Side-chain swaps in a nanobody directed at a TPR-like protein

The helical face of this target, a TPR-like protein from leotiomyceta, posed a mixed chemical problem. Aspartates and arginines lay among leucines and an exposed tryptophan, so a binder had to cover nonpolar surface without stranding charges that would otherwise be solvated. Binding effects were predicted by computation, as were all structures, and nothing was measured.

Target sequence, possibly a single domain: MYMRALQGYEEVLGPKHTSTLDTVNNLGLLYSDQGNLKESEEMYMRALQGFEETLDAETLPRYRPALDTIWNLGDLFAAKGEVHKAKTIGLRVNYYLLIIRKESSQTT

Starting nanobody: QVQLQESGGGLVQAGGSLRLSCAVSGITFSMYNFYWYRQAPGKQRELVAIISRMGSTGYADSAKGRFTISRDNTKNTVYLQMDNLKPEDTAVYYCNAARGSLDYWGQGTQVTVSS

This is the structural model for those sequences.
């Protein structure tokens, strides 16, 4: 189901369109549910990289599927005992949370 | 079918504490990340805290050191412990369950902090 949707999105919208990347993230979740942690990591990493390449720094943390992908990836690294990778993701999350707070306080 | 029901809001003096609860049904609770958001009158809704499926937590700067998010998978409930409350914390607080593109919201609970 998600594999056919991914192929369709890739052909019509391209591999880095947000609809394509949302489907890639959903595949990551499916693989995680199945215990396929390597495949899950590959999908989450692809989704995150695509979101970071196509969304600007203020948009990315407000696009909740992208924020959710970042959290899921950090959890995956922690579960695998990959402490350095988990820490790197945690620092990135903190940066994005600061961006969200800054924009919310900037109303004139 | 899916329900997120917040409770525990109310009126409290500055410096006081409240514990918000979000009771969840209609989804497999353990598979979701949970967020607390708040919205004050005339302002945009803002993220307060997140707890991941595996229990990792994150906080907005406005909440760090004062608020604690937690979850109880046996009771299908998410909590927000709010300590040292300030008038600027006055808002409607919303619980949000998220799994990829799936997104569910509660109806919110009012928190009012008086000086």
């Amino acid at each position: 189901m998600y594999m056919r949707a991914l192929q369709g999105y890739e052909e019509v919208l391209g591999p880095k369109h947000t609809s394509t990347l949302d489907t890639v993230n959903n595949l990551g979740l499916l693989y995680s549910d199945q215990g396929n942690l390597k495949e899950s990591e590959e999908m989450y990493m692809r989704a995150l990289q695509g979101f970071e390449e196509t969304l600007d720094a203020e948009t990315l943390p407000r696009y909740r599927p992208a924020l959710d992908t970042i959290w899921n990836l950090g959890d995956l690294f922690a579960a695998k005992g990959e402490v350095h990778k988990a820490k790197t993701i945690g620092l990135r999350v903190n940066y994005y949370l600061l961006i969200i707070r800054k924009e919310s306080s900037q109303t004139t | 079918q899916v329900q997120l029901q917040e409770s525990g809001g109310g009126l409290v003096q500055a410096g006081g504490s409240l514990r918000l609860s979000c009771a969840v049904s209609g989804i497999t609770f353990s598979m979701y990340n949970f967020y607390w958001y708040r919205q004050a009158p005339g302002k945009q809704r803002e993220l307060v805290a997140i707890i991941s499926r595996m229990g990792s937590t994150g906080y907005a700067d406005s909440a760090k050191g004062r608020f604690t998010i937690s979850r109880d998978n046996t009771k299908n409930t998410v909590y927000l412990q709010m300590d040292n409350l300030k008038p600027e914390d006055t808002a409607v607080y919303y619980c949000n369950a998220a799994r990829g593109s799936l997104d569910y919201w509660g109806q919110g609970t009012q928190v009012t902090v008086s000086s």

Numbering ran sequentially along each chain, not by an antibody scheme. Swapped residues belonged to the binder, and their contact partners to the target. Each mutant was built on the incumbent, the best design so far, and compared with it.

1. Tyr35Gly/Ser56Asn/Leu102Phe altered a CDR1 tyrosine that lay against target Arg64 and Leu67 and hydrogen-bonded to Asp68, a CDR2 serine touching Trp71, and a CDR3 leucine grazing Arg64. The mutant was a weaker predicted binder and was discarded. No reliable binding mode emerged, perhaps because glycine left the ring's space empty.

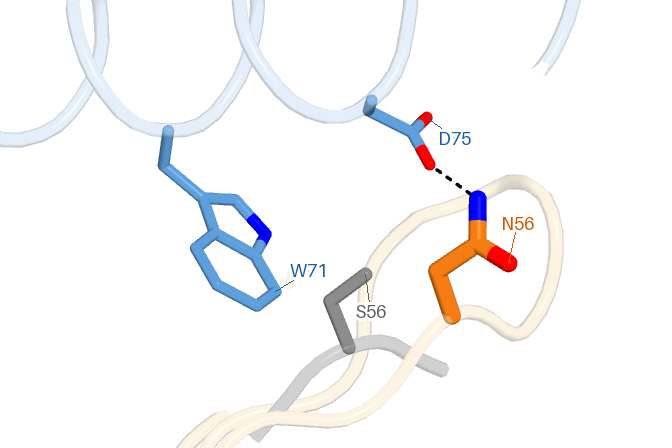
Ser56Asn near target Trp71 and Asp75, with the old side chain gray, the new orange and target residues blue. Throughout, dashed lines are the polar contacts of just the one model drawn; the description keeps to bonds found in a majority of the models.

2. Met31Lys/Arg53Ala/Asp103Glu replaced a methionine grazing target Asp33, an arginine loosely contacting Asp75 and its surroundings, and an aspartate paired with Arg64. The swaps greatly boosted predicted binding, giving a new incumbent. Lys31 formed a salt bridge with Asp33, the Ala53 backbone hydrogen-bonded to Asp75, and Glu103 kept its pairing. Added charge complementarity and reduced bulk may both have helped.

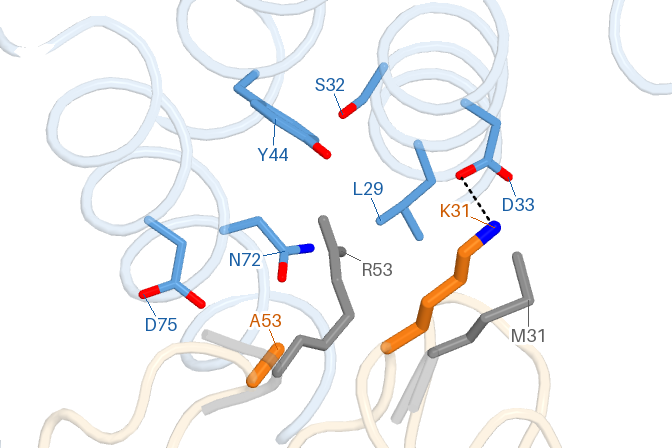
Arg53Ala and Met31Lys with target Asp33, Asn72 and Asp75.

3. Ser56Gln/Glu103Arg changed the serine on target Trp71 and the acidic partner of Arg64. It was predicted to disfavor complex formation and was dropped. Gln56 bonded to Asp75 and Arg103 paired with Asp68, but Arg103 also brought positive charge close to Arg64, which lost its contacts with binder Ala98 and Gly100. Repulsion plausibly outweighed the gains.

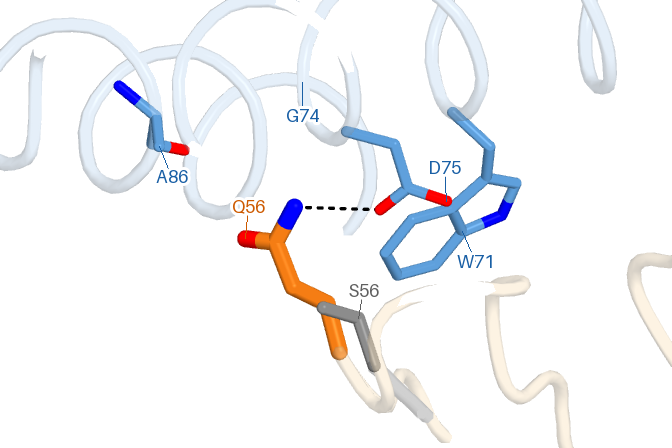
Ser56Gln with target Trp71 and Asp75.

4. Ser52Thr/Gly58Asn/Arg99Leu involved a serine touching target Trp71 and bonding to Asp75, a glycine near Trp71 and Leu97, and a CDR3 arginine that lay on Leu29 and paired with Asp33. The mutant looked like a large step backward in the predictions and was rejected. Its placement was uncertain, although leucine could not have preserved the salt bridge.

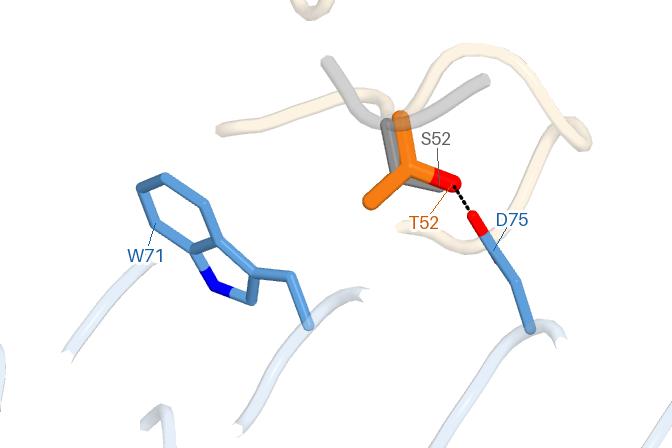
Ser52Thr with target Trp71 and Asp75.

5. Ser52Tyr/Ser56Tyr/Arg99Leu exchanged both serines on target Trp71, along with the arginine paired with Asp33. This mutant was a far weaker predicted binder and was set aside. No dependable complex was modelled; crowding by two rings or the missing charge could have been responsible.

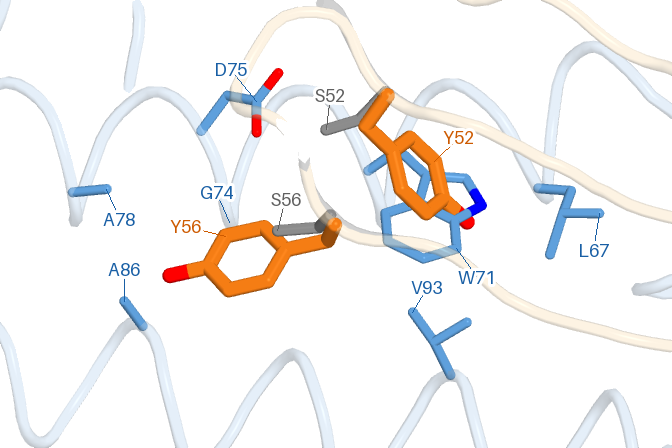
Ser52Tyr and Ser56Tyr, laid onto the incumbent's pose, near target Trp71 and Asp75.

6. Tyr35Asn/Ile50Tyr/Thr57Tyr changed the tyrosine contacting target Arg64 and Asp68, an isoleucine resting on Trp71, and a threonine grazing that ring. The swaps severely impaired computed binding and were not kept. The orientation was unresolved, but shortening residue 35 may again have removed useful packing.

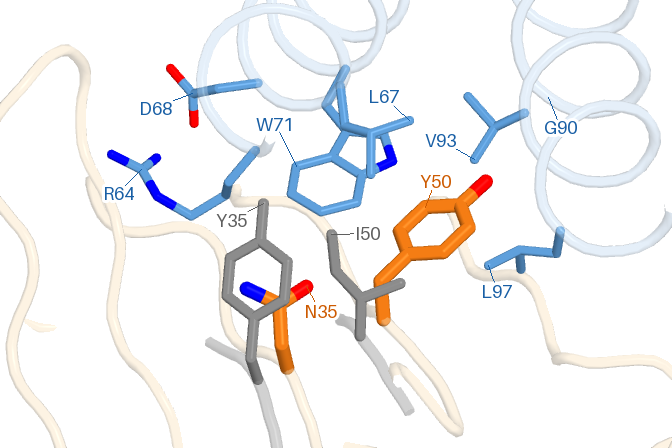
Tyr35Asn and Ile50Tyr with target Arg64, Asp68 and Trp71.

7. Met54Ala/Gly58Ser/Asn96Leu replaced a methionine lying across target Asp75, Ala78 and Ala79, the glycine near Trp71, and an asparagine at the edge of Arg64. The set was predicted to favor complex formation and became the incumbent. Ala54 retained a backbone bond to Asp75, Ser58 met Trp71 and hydrogen-bonded to Asn94, and Leu96 settled against Arg64. These additions presumably offset the lost methionine packing.

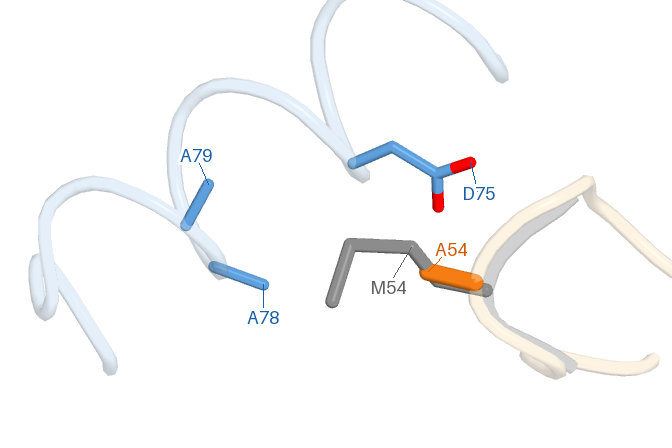
Met54Ala with target Asp75, Ala78 and Ala79.

8. Asn33His/Tyr59Phe altered a CDR1 asparagine bonded to target Asp68 and Asn72 and a tyrosine skimming Leu97. The mutant looked like an improvement in predicted binding and was carried forward. His33 kept the Asn72 bond and lay against Asp68 and Trp71, while Phe59 remained peripheral and binder Tyr35 lost its Asp68 bond. A flat, polar ring may have suited this mixed surface.

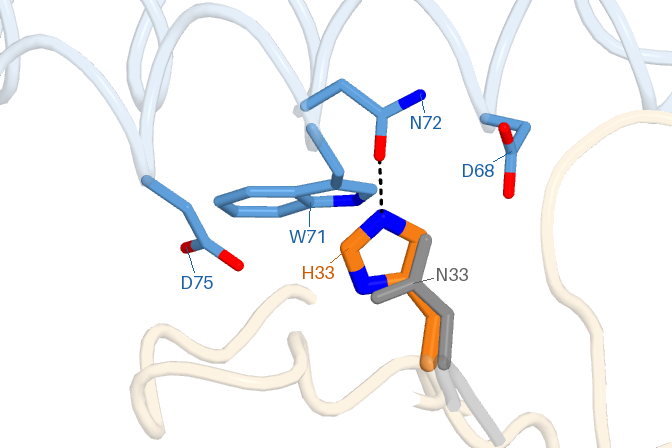
Asn33His with target Asp68, Trp71 and Asn72.

9. Phe34Met/Ser101Thr/Glu103Gln changed a phenylalanine without steady target contact, a serine bonded to Asn26, and the glutamate paired with Arg64. The mutant was predicted to bind about equally well, so the incumbent stayed. Thr101 kept the Asn26 bonds and reached Asp22, while Gln103 hydrogen-bonded to Arg64, suggesting that the salt bridge was dispensable.

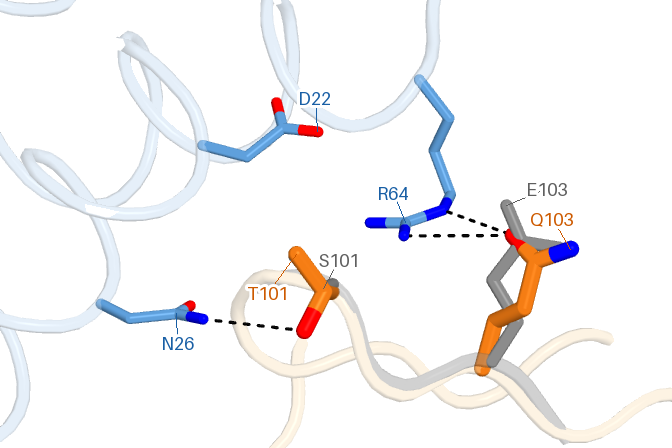
Ser101Thr and Glu103Gln with target Asp22, Asn26 and Arg64.

10. Ile50Tyr/Ser56Met enlarged two CDR2 residues resting on target Trp71. The change impaired predicted binding and was abandoned. Tyr50 still touched the indole, whereas Met56 lay against Gly74 instead, hinting that bulkier groups fitted poorly around the tryptophan.

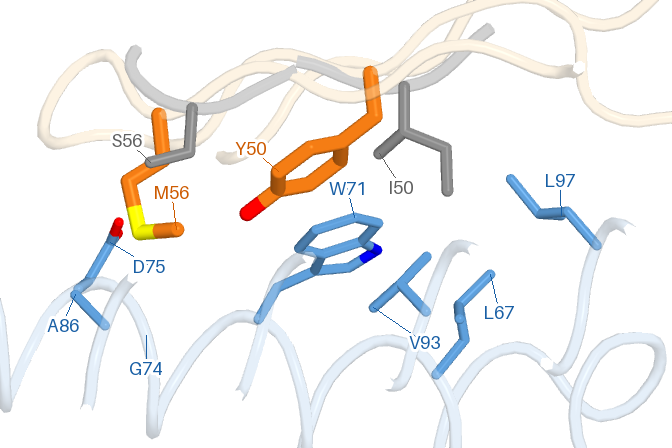
Ile50Tyr and Ser56Met with target Trp71 and Gly74.

11. Tyr35Arg/Arg99Pro replaced the ring on target Arg64 and the arginine contacting Leu29 and Asp33. The pair was expected to disfavor complex formation strongly and was rejected. No credible arrangement was found. Arg35 might have repelled Arg64, while proline would have forfeited the salt bridge and constrained the loop.

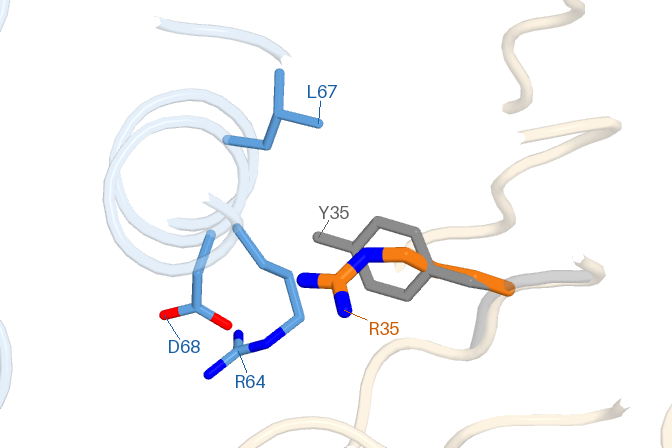
Tyr35Arg, laid onto the incumbent's pose, near target Arg64, Leu67 and Asp68.

12. Ala54Leu/Ser101Thr enlarged the alanine on target Asp75 and the serine bonded to Asn26. Predicted binding looked essentially unchanged, and the incumbent remained. The hydrogen bonds survived, and Leu54 and Thr101 added packing on Ala79 and Asp22, respectively, which apparently contributed little.

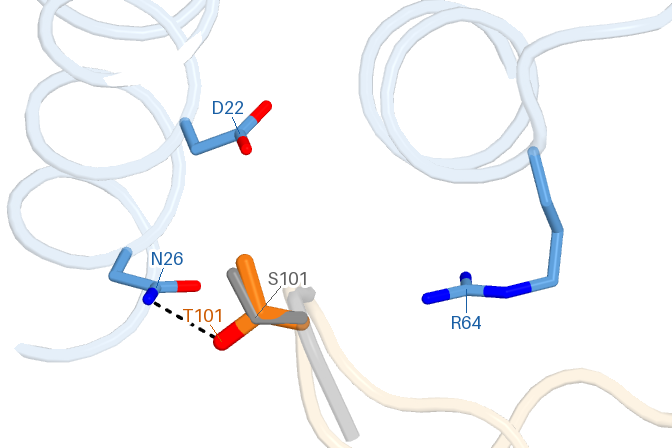
Ser101Thr with target Asp22 and Asn26.

13. Ser58Val/Gly100His/Ser101His changed the serines bonded to target Asn94 and Asn26, and a glycine whose backbone bonded to Arg64 and Asp68. The mutant was a much weaker predicted binder and was discarded. The histidines made new contacts around Asp22, Asn25 and Pro65, but the Asn94 and Asn26 bonds vanished, a trade that seemed costly.

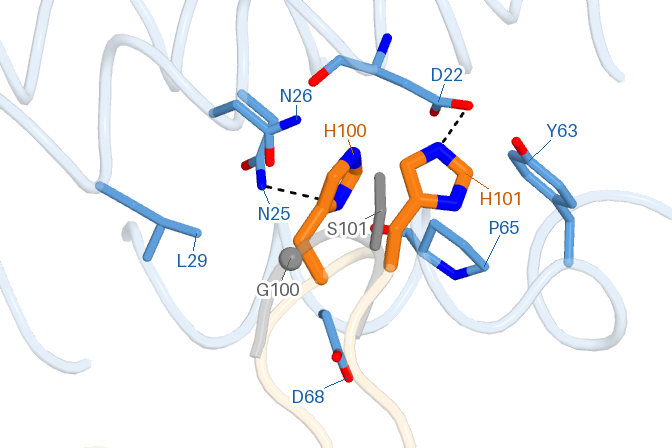
Gly100His and Ser101His with target Asp22, Asn25, Asn26 and Pro65.

14. His33Ile/Ser56Gly/Ser58Asn altered three residues touching target Trp71, with His33 also bonded to Asn72 and Ser58 to Asn94. The swaps sharply impaired modelled binding and were dropped. Asn58 kept the Asn94 bond, but Ile33 lost Trp71 and Asn72, and Gly56 only skimmed the indole. Binder Leu47 and Gly100 also lost contact with target Leu97 and Asp68, respectively, suggesting a wider disturbance.

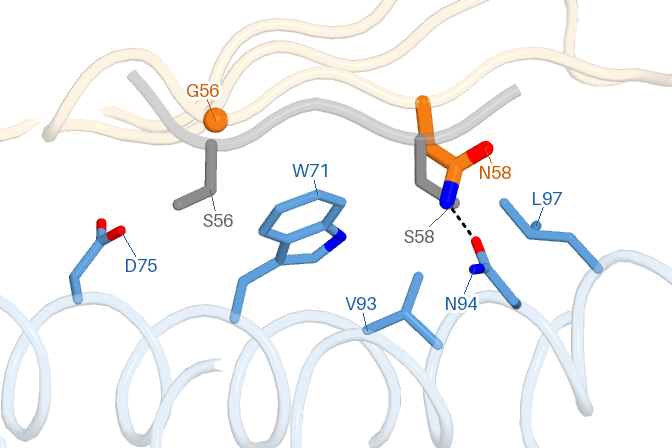
Ser58Asn and Ser56Gly with target Trp71, Asn94 and Leu97.

15. His33Gln/Ala53His/Thr57Ile replaced the histidine on target Asp68, Trp71 and Asn72, the alanine bonded to Asp75, and the threonine near Trp71. It was predicted to disfavor complex formation markedly and was not retained. Gln33 bonded to Asp68 and Asn72 but left Trp71, and Ile57 stayed marginal. Binder residues 53 and 54 both lost their backbone bonds to Asp75, possibly because His53 displaced the loop.

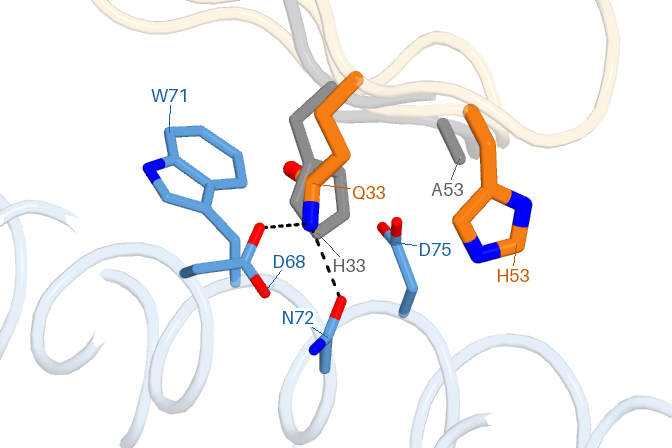
His33Gln and Ala53His with target Asp68, Trp71, Asn72 and Asp75.

16. Ser56Gly/Glu103Gln changed the serine on target Trp71 and the glutamate paired with Arg64. The mutant looked like a step forward in predicted binding and was adopted. Gly56 made little contact, Gln103 hydrogen-bonded to Arg64, and binder Tyr35 gained packing on Leu67 and a bond to the Asp68 backbone. Both swaps had appeared in unsuccessful mutants, so the gain may have reflected a context-dependent reseating of the binder.

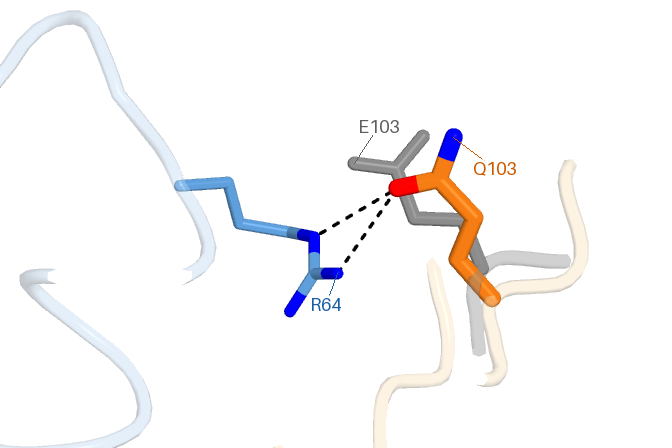
Glu103Gln with target Arg64.

This last mutant was the best overall, with a confidently modelled interface and far better predicted binding than the starting nanobody.

Final sequence: QVQLQESGGGLVQAGGSLRLSCAVSGITFSKYHFYWYRQAPGKQRELVAIISAAGGTSFADSAKGRFTISRDNTKNTVYLQMDNLKPEDTAVYYCLAARGSLQYWGQGTQVTVSS

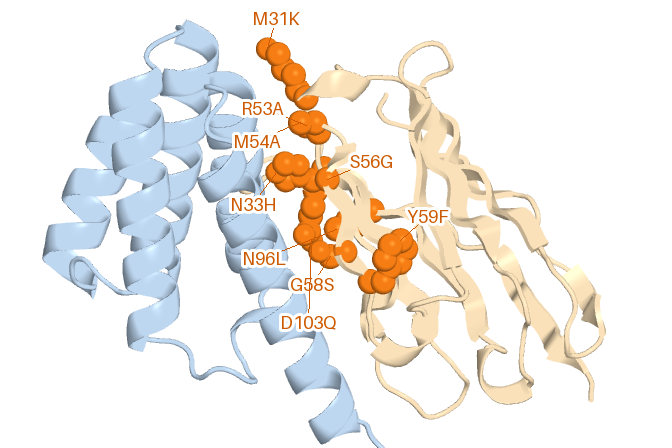
The final complex, with the target pale blue, the binder pale orange and side chains differing from the start as orange spheres.

Because swaps were always tested together, individual preferences remained inferences. At the target's acidic sites, the predictions favored binder Lys31 and Arg99 against Asp33, and a compact Ser52–Ala53–Ala54 segment bonding to Asp75, although position 54 tolerated leucine. Target Trp71 was best covered by binder His33, Ile50 and Ser52, with a small residue at 56. Target Arg64 suited packing from binder Tyr35, Leu96 and Ala98, a backbone bond from Gly100, and an acid or amide at 103. Small hydroxyl side chains at binder 58 and 101 satisfied target Asn94 and Asn26, while framework Leu47 and Asp61 met target Leu97 and Arg101.

The predictions argued against positive charge beside target Arg64, added bulk at binder 50, 52, 53 or 56, and replacing binder His33, Tyr35 or Arg99. Extra contacts were generally not favored when they cost established hydrogen bonds.